User: How does this 83-residue minibinder sit on its target, carboxylesterase YbfK?

Starting design: MSEKNKAKLAFLDRMFDIAEYYVKAILNQPFNPEKYAKELIEVLKKIRKHAKKLREKVKELPPEEDMTEAIKEFLEDFFDDLK

Target: MLGAFTDRKAQERYFAVYAEVLRKWPVPAEELDIPTKFGPTRVRRSGPEHGSPIVLLHGVMGSSLSWYPHLAELAAHHPVYAVDSIGEPGHSVETASASTDDDLAEWLSEVLAALGQEKAYLAGVSRGGYLALNLATRSADRIAGVIGLEPAGFAEINVPKFLLWSLREICLWLLPSAIQRRIVAGDPAVRRTLRPLLFASMKYQARLPPQHVFTDDDLRAIEVPVCLVLGERSHIHRAREVAARVAKLNPRISTEIVPKTSHALTLQQPDLITTLVLDFVEADPA

Predicted starting complex, target first:
Amino acid sequence: MLGAFTDRKAQERYFAVYAEVLRKWPVPAEELDIPTKFGPTRVRRSGPEHGSPIVLLHGVMGSSLSWYPHLAELAAHHPVYAVDSIGEPGHSVETASASTDDDLAEWLSEVLAALGQEKAYLAGVSRGGYLALNLATRSADRIAGVIGLEPAGFAEINVPKFLLWSLREICLWLLPSAIQRRIVAGDPAVRRTLRPLLFASMKYQARLPPQHVFTDDDLRAIEVPVCLVLGERSHIHRAREVAARVAKLNPRISTEIVPKTSHALTLQQPDLITTLVLDFVEADPA
Amino acid sequence: MSEKNKAKLAFLDRMFDIAEYYVKAILNQPFNPEKYAKELIEVLKKIRKHAKKLREKVKELPPEEDMTEAIKEFLEDFFDDLK
């Protein structure tokens, strides 16, 4: 069971749309195809040769392109590596199943090893945050720190609630820009740009392993700085409960609760998210 | 009913059709869907109920008034279901 598009036309449409959205990438980029045990992984590198490297991990079905609104600022002074995660739609090709958390950690470790950087900061949204933290619970070897943006792994996913939230978001993304501006924070043009890619990605049949809730021992095992950025109105966890829990478990884990913000925080608060990532990366005095 | 309100309703009908299609697609891909078929039915019933309320409100709008406040109420009702 490997992920695949429902048919060849769905795949062709997805990559046509991917190419169109890629035109919005705001800086020069180099595309790398990194071989891994689970298949080649596409990484898009932008920014200068020197500086603290940042690896960007997207949320479910988002691809590396979801980061385009943040790239100009992130890449101004840092090498930035935006990853198409294995087993999801994008230019990464799953050739063997990454079916366990150990497999996912091995995959990400192989990606990091190939970047030519001793250590990198990992910034991950939702499942991307889960992938970064999953590795951080197992190894610090190539991780300078992790910033999780509404990361998964802190509460069981309530499927009915997730479906209701997804319906609400899809309705929101379909509204005219003038109405969006009066209802929700964030730039409607970003949603309009990413909407065709999101919808084309839904023809991809992913075979992702279940996400677990990190145990207390998992979180105690983390040896690198971690920042969890949590939406006050998140539907996947209760932000204050997550913050209270991690404060008791590991002094390396800090939290930022963003008021009036849902799970869609990168879209609702794009400038704040970029600032928080840069502050986190730039606060480490070696 | 005015041509402007007919256009608003046609837009809403298309929006809900698209949204329902993609929620089914979301469930089918990341969550191994046969396990959650009953939950999907209940979610679709909820969207249809709220869509009917929104549709009735839009039918009664003055033709020059946009749908923004009606849509805010619709989205707030969804948010209450998430609590």

Model: Its three helices lie against a largely hydrophobic, mostly helical stretch of the target, from Val159 to Ile183. The first helix also reaches target Met202 and Lys203, while binder Asp66 and Glu69 form salt bridges with target Arg182. All structures and binding effects here are computed, with nothing measured in an experiment.

User: Binder Asp81, in the third helix, only grazes target Leu164. What does Asp81→Trp do?

Model: It is predicted to weaken binding, so the starting design remains the parent. The tryptophan rests on target Leu164, but binder Met15, Phe16 and Ala19 lose contacts, which may outweigh that gain.

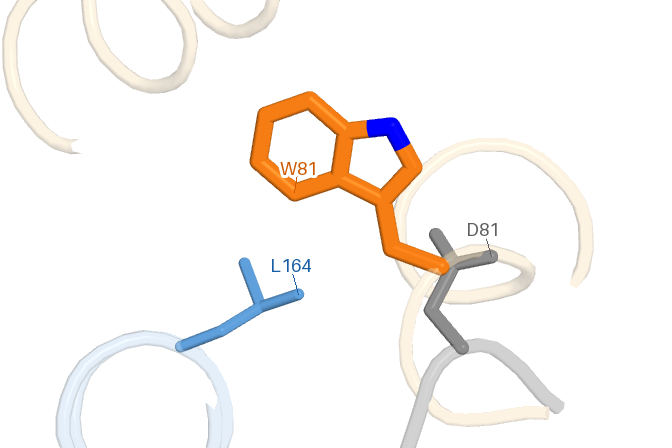
Asp81→Trp beside target Leu164, with the old side chain gray, the new one orange and target residues blue. In every panel, a dashed line is a polar contact in that particular model; the description keeps to bonds found in a majority of the models.

User: Binder Gln29, in the first helix, hydrogen-bonds to the backbone of target Met202 and Tyr204. What about Gln29→Ala?

Model: Predicted affinity is about the same, and the parent stays. Alanine gives up those bonds and touches target Met61, suggesting that they add little overall.

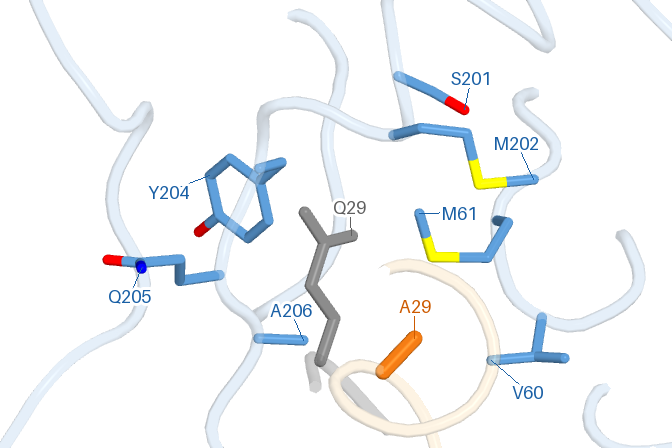
Gln29→Ala near target Met61, Met202 and Tyr204.

User: Binder Met15, in the same helix, lies against target Cys171, Leu174 and Leu175. How does Met15→Lys fare?

Model: Predicted affinity falls sharply, and the mutation is dropped. This design cannot be placed reliably on the target, so its contacts are unknown. Burying a charge in that hydrophobic patch is probably costly.

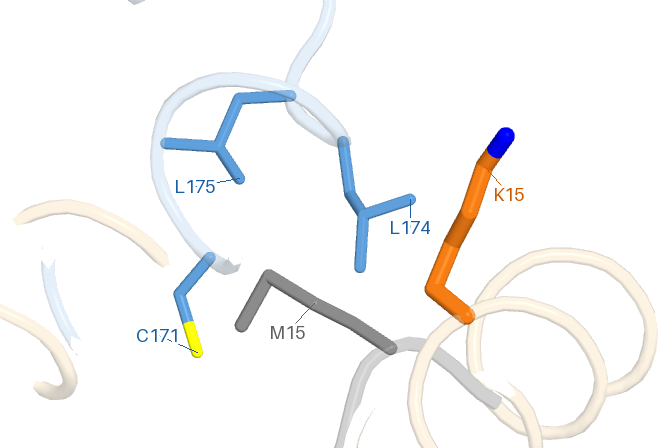
Met15→Lys with target Cys171, Leu174 and Leu175.

User: Binder Tyr21 hydrogen-bonds to target Lys203, and Val43, in the binder's second helix, touches target Leu163 and Leu164. What about Tyr21→Leu/Val43→Trp?

Model: The pair is expected to hurt badly, so neither is kept. Leucine meets target Met202, tryptophan additionally reaches target Leu167, and the binder shifts position. The bulky ring may force that shift, though this design cannot separate the two mutations.

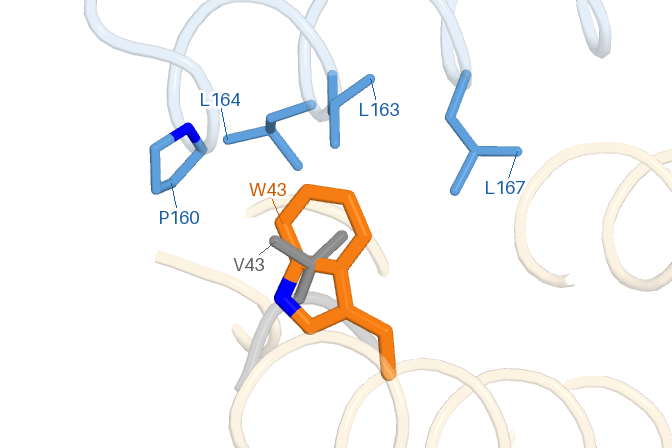
Val43→Trp among target Pro160, Leu163, Leu164 and Leu167.

User: Binder Ile47, a turn further along, contacts target Leu167. What happens with Ile47→Phe?

Model: Predicted affinity rises, and this design becomes the parent. Phenylalanine keeps target Leu167 and extends to target Cys171, which binder Phe16 no longer touches. The larger ring probably fills this nonpolar space more fully.

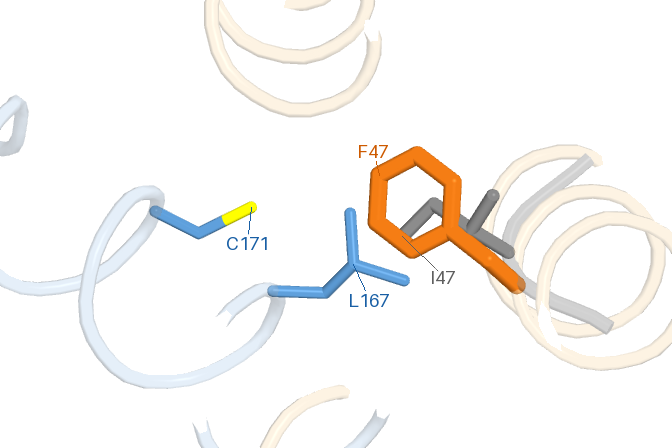
Ile47→Phe beside target Leu167 and Cys171.

User: In this parent, binder Gln29 touches target Met61 and bonds to the backbone of target Ser201 and Tyr204, while binder Asp81 grazes target Leu164. What of Gln29→His/Asp81→Thr?

Model: Predicted affinity hardly moves, so the parent stands. Histidine hydrogen-bonds to the target's Glu88 and Tyr204 backbone and touches its Met61 and Ala206, apparently an even trade. Threonine, like aspartate, only skims target Leu164.

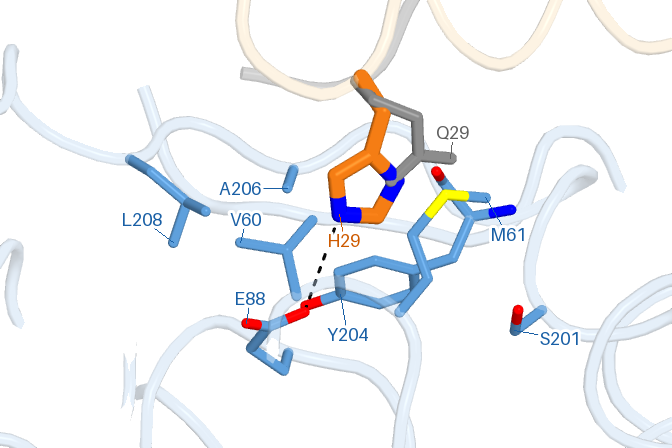
Gln29→His near target Met61, Glu88, Tyr204 and Ala206.

User: And Tyr21→Glu/Asn28→Ser, in the first helix? The tyrosine bonds to target Lys203, and the asparagine brushes target Gln205 and Ala206.

Model: No real change in binding is predicted, and neither is carried forward. Glutamate makes only faint contact with target Met202, as does serine with target Ala206. Added hydrophobic contacts from binder Ile18 and Tyr22 may offset the lost bond.

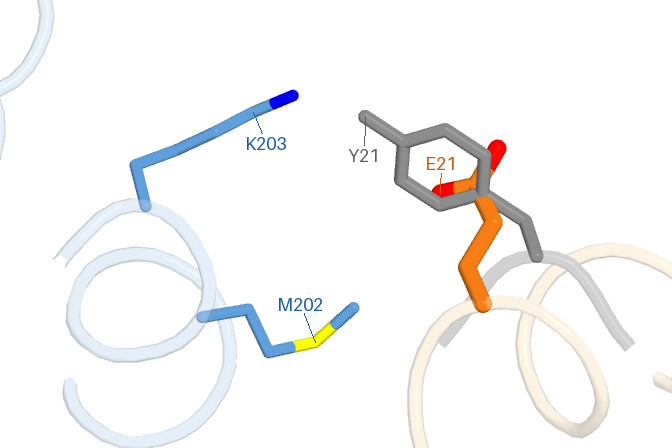
Tyr21→Glu beside target Met202 and Lys203.

User: Binder Ala19 sits against target Ile170, and binder Val43 against target Pro160, Leu163 and Leu164. How does Ala19→Tyr/Val43→Ile do?

Model: Predicted affinity is far lower, and the parent is retained. Tyrosine contacts target Leu167, Ile170 and Cys171, but isoleucine scarcely reaches the target, and binder Ile26 loses target Phe162. A large ring replacing alanine may prop the surfaces apart, although either mutation could contribute.

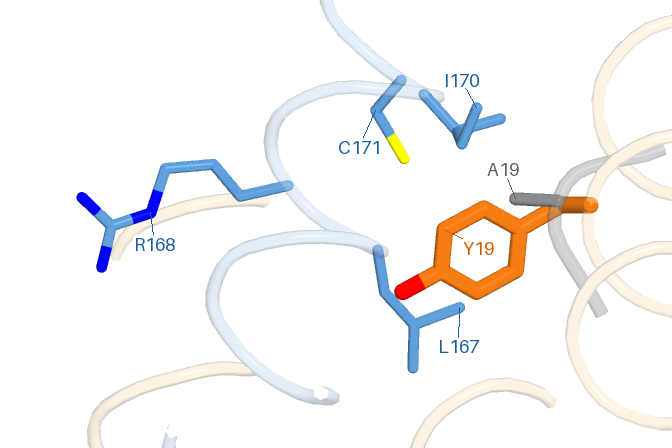
Ala19→Tyr among target Leu167, Arg168, Ile170 and Cys171.

User: Binder Phe79, in the third helix, leans on target Arg233. What does Phe79→Asp do?

Model: It is predicted to strengthen binding and joins Phe47 in the new parent. Aspartate only brushes target Arg168, so its contacts do not explain the gain. A negative charge may suit the nearby arginines, though no salt bridge appears.

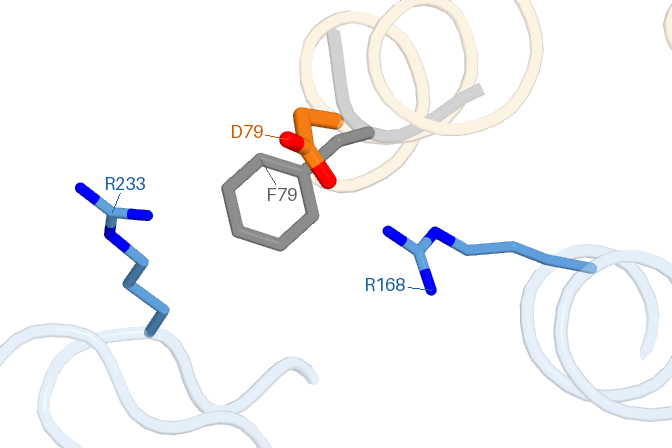
Phe79→Asp with target Arg168 and Arg233.

User: Binder Met15 now touches target Cys171 and Leu174, and binder Val43 still meets target Pro160, Leu163 and Leu164. What about Met15→Trp/Val43→Trp?

Model: This design is predicted to weaken binding greatly and is set aside. Binder Trp15 adds target Leu175 and a hydrogen bond to the backbone of target Cys171, while binder Trp43 trades target Leu163 for Lys161. Binder Ala19, Val23 and Ile26 lose contacts, suggesting crowding. Both designs with Trp43 fare poorly, but neither isolates it.

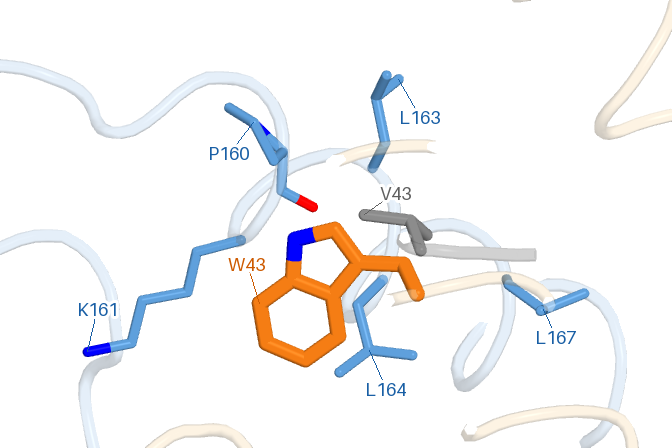
Val43→Trp near target Pro160, Lys161, Leu163 and Leu164.

User: What does Tyr21→Glu do alone, given that the tyrosine touches and hydrogen-bonds to target Lys203?

Model: Predicted affinity stays roughly level, leaving the parent in place. Glutamate forms a salt bridge with target Lys203 and rests on target Met202. One polar interaction seems to substitute for another.

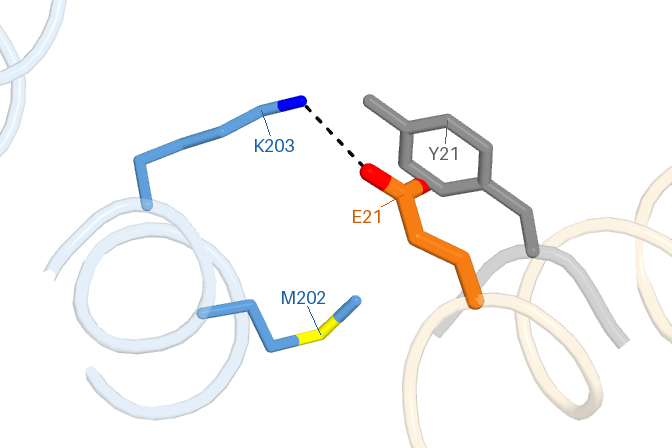
Tyr21→Glu with target Met202 and Lys203.

User: And Ala19→Tyr alone, where the first helix meets target Ile170?

Model: Predicted affinity falls steeply, so alanine stays. Tyrosine touches target Leu167 and Cys171 and bonds to the former's backbone, but binder Tyr22, Val23 and Ile26 lose or exchange partners. This mutation suffices for a large predicted loss, probably because the site has little room.

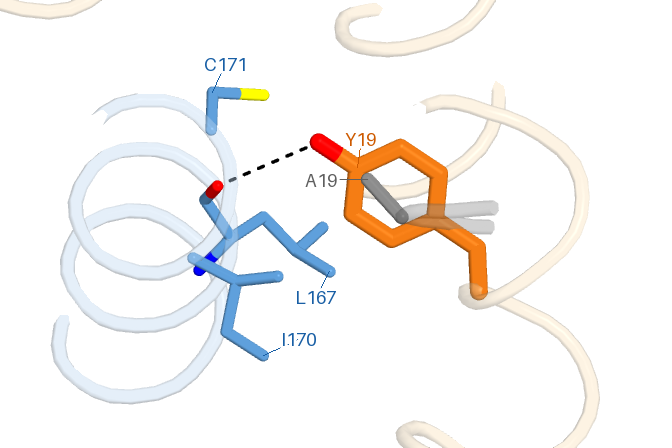
Ala19→Tyr beside target Leu167, Ile170 and Cys171.

User: Binder Pro30, ending the first helix, has no consistent target contact, while binder Tyr21 bonds to target Lys203. What about Tyr21→Glu/Pro30→Val?

Model: Together they are expected to help, and both enter the parent. Glutamate again pairs with target Lys203, and valine gains a hydrophobic contact with target Val60. Since Tyr21→Glu alone is neutral in the same parent, valine appears to make the difference, though it may depend on the glutamate.

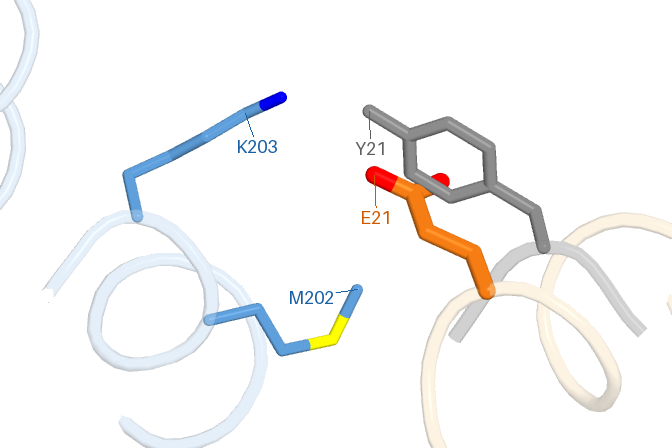
Tyr21→Glu near target Met202 and Lys203.

User: Binder Leu44, in the second helix, just grazes target Leu167. How does Leu44→Phe fare?

Model: Predicted affinity is essentially unchanged, and the parent stays. The ring settles against target Leu167, but binder Glu21 loses target Met202 and binder Tyr22 loses target Ser166, perhaps cancelling the benefit.

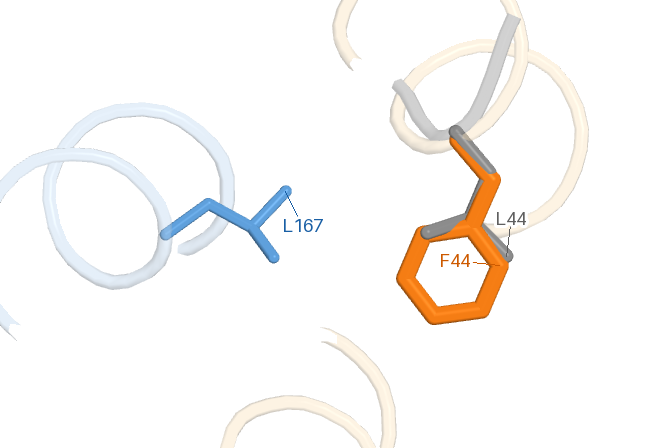
Leu44→Phe beside target Leu167.

User: Which design ranks highest overall?

Model: The one carrying Tyr21→Glu/Pro30→Val/Ile47→Phe/Phe79→Asp. Its predicted affinity is far higher than the starting design's, and its interface is modelled with confidence.

Its sequence: MSEKNKAKLAFLDRMFDIAEEYVKAILNQVFNPEKYAKELIEVLKKFRKHAKKLREKVKELPPEEDMTEAIKEFLEDFDDDLK

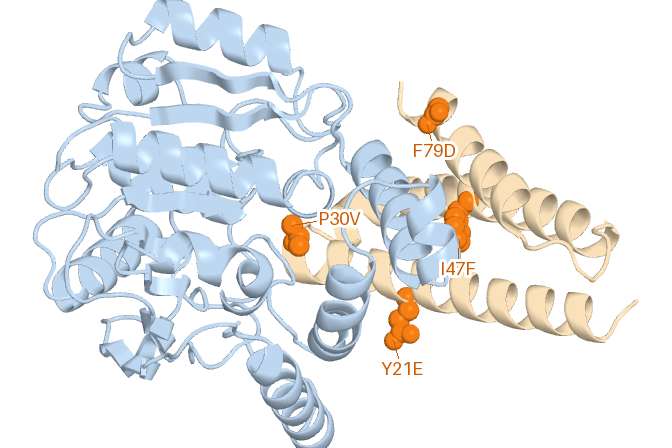
The whole final complex, with the target pale blue, the binder pale orange and side chains that differ from the start as orange spheres.

User: What does this target want from a binder?

Model: The predictions favor closely fitted hydrophobic side chains along target Leu163 to Leu175: methionine at binder position 15, a small alanine at 19, valine at 43 and phenylalanine at 47. They also favor binder Val30 against target Val60, and aspartate over phenylalanine at binder position 79, near target arginines. Binder Tyr22, Phe31, Phe78 and Leu82 supply further packing, and binder Asp66 pairs with target Arg182, though no mutation tests them.

Binder positions 21, 29 and 44 appear more tolerant. The predictions argue against lysine at 15, tyrosine at 19 and tryptophan at 81, and less certainly against tryptophan at 15 or 43. A larger side chain can gain contacts of its own while costing others across the interface.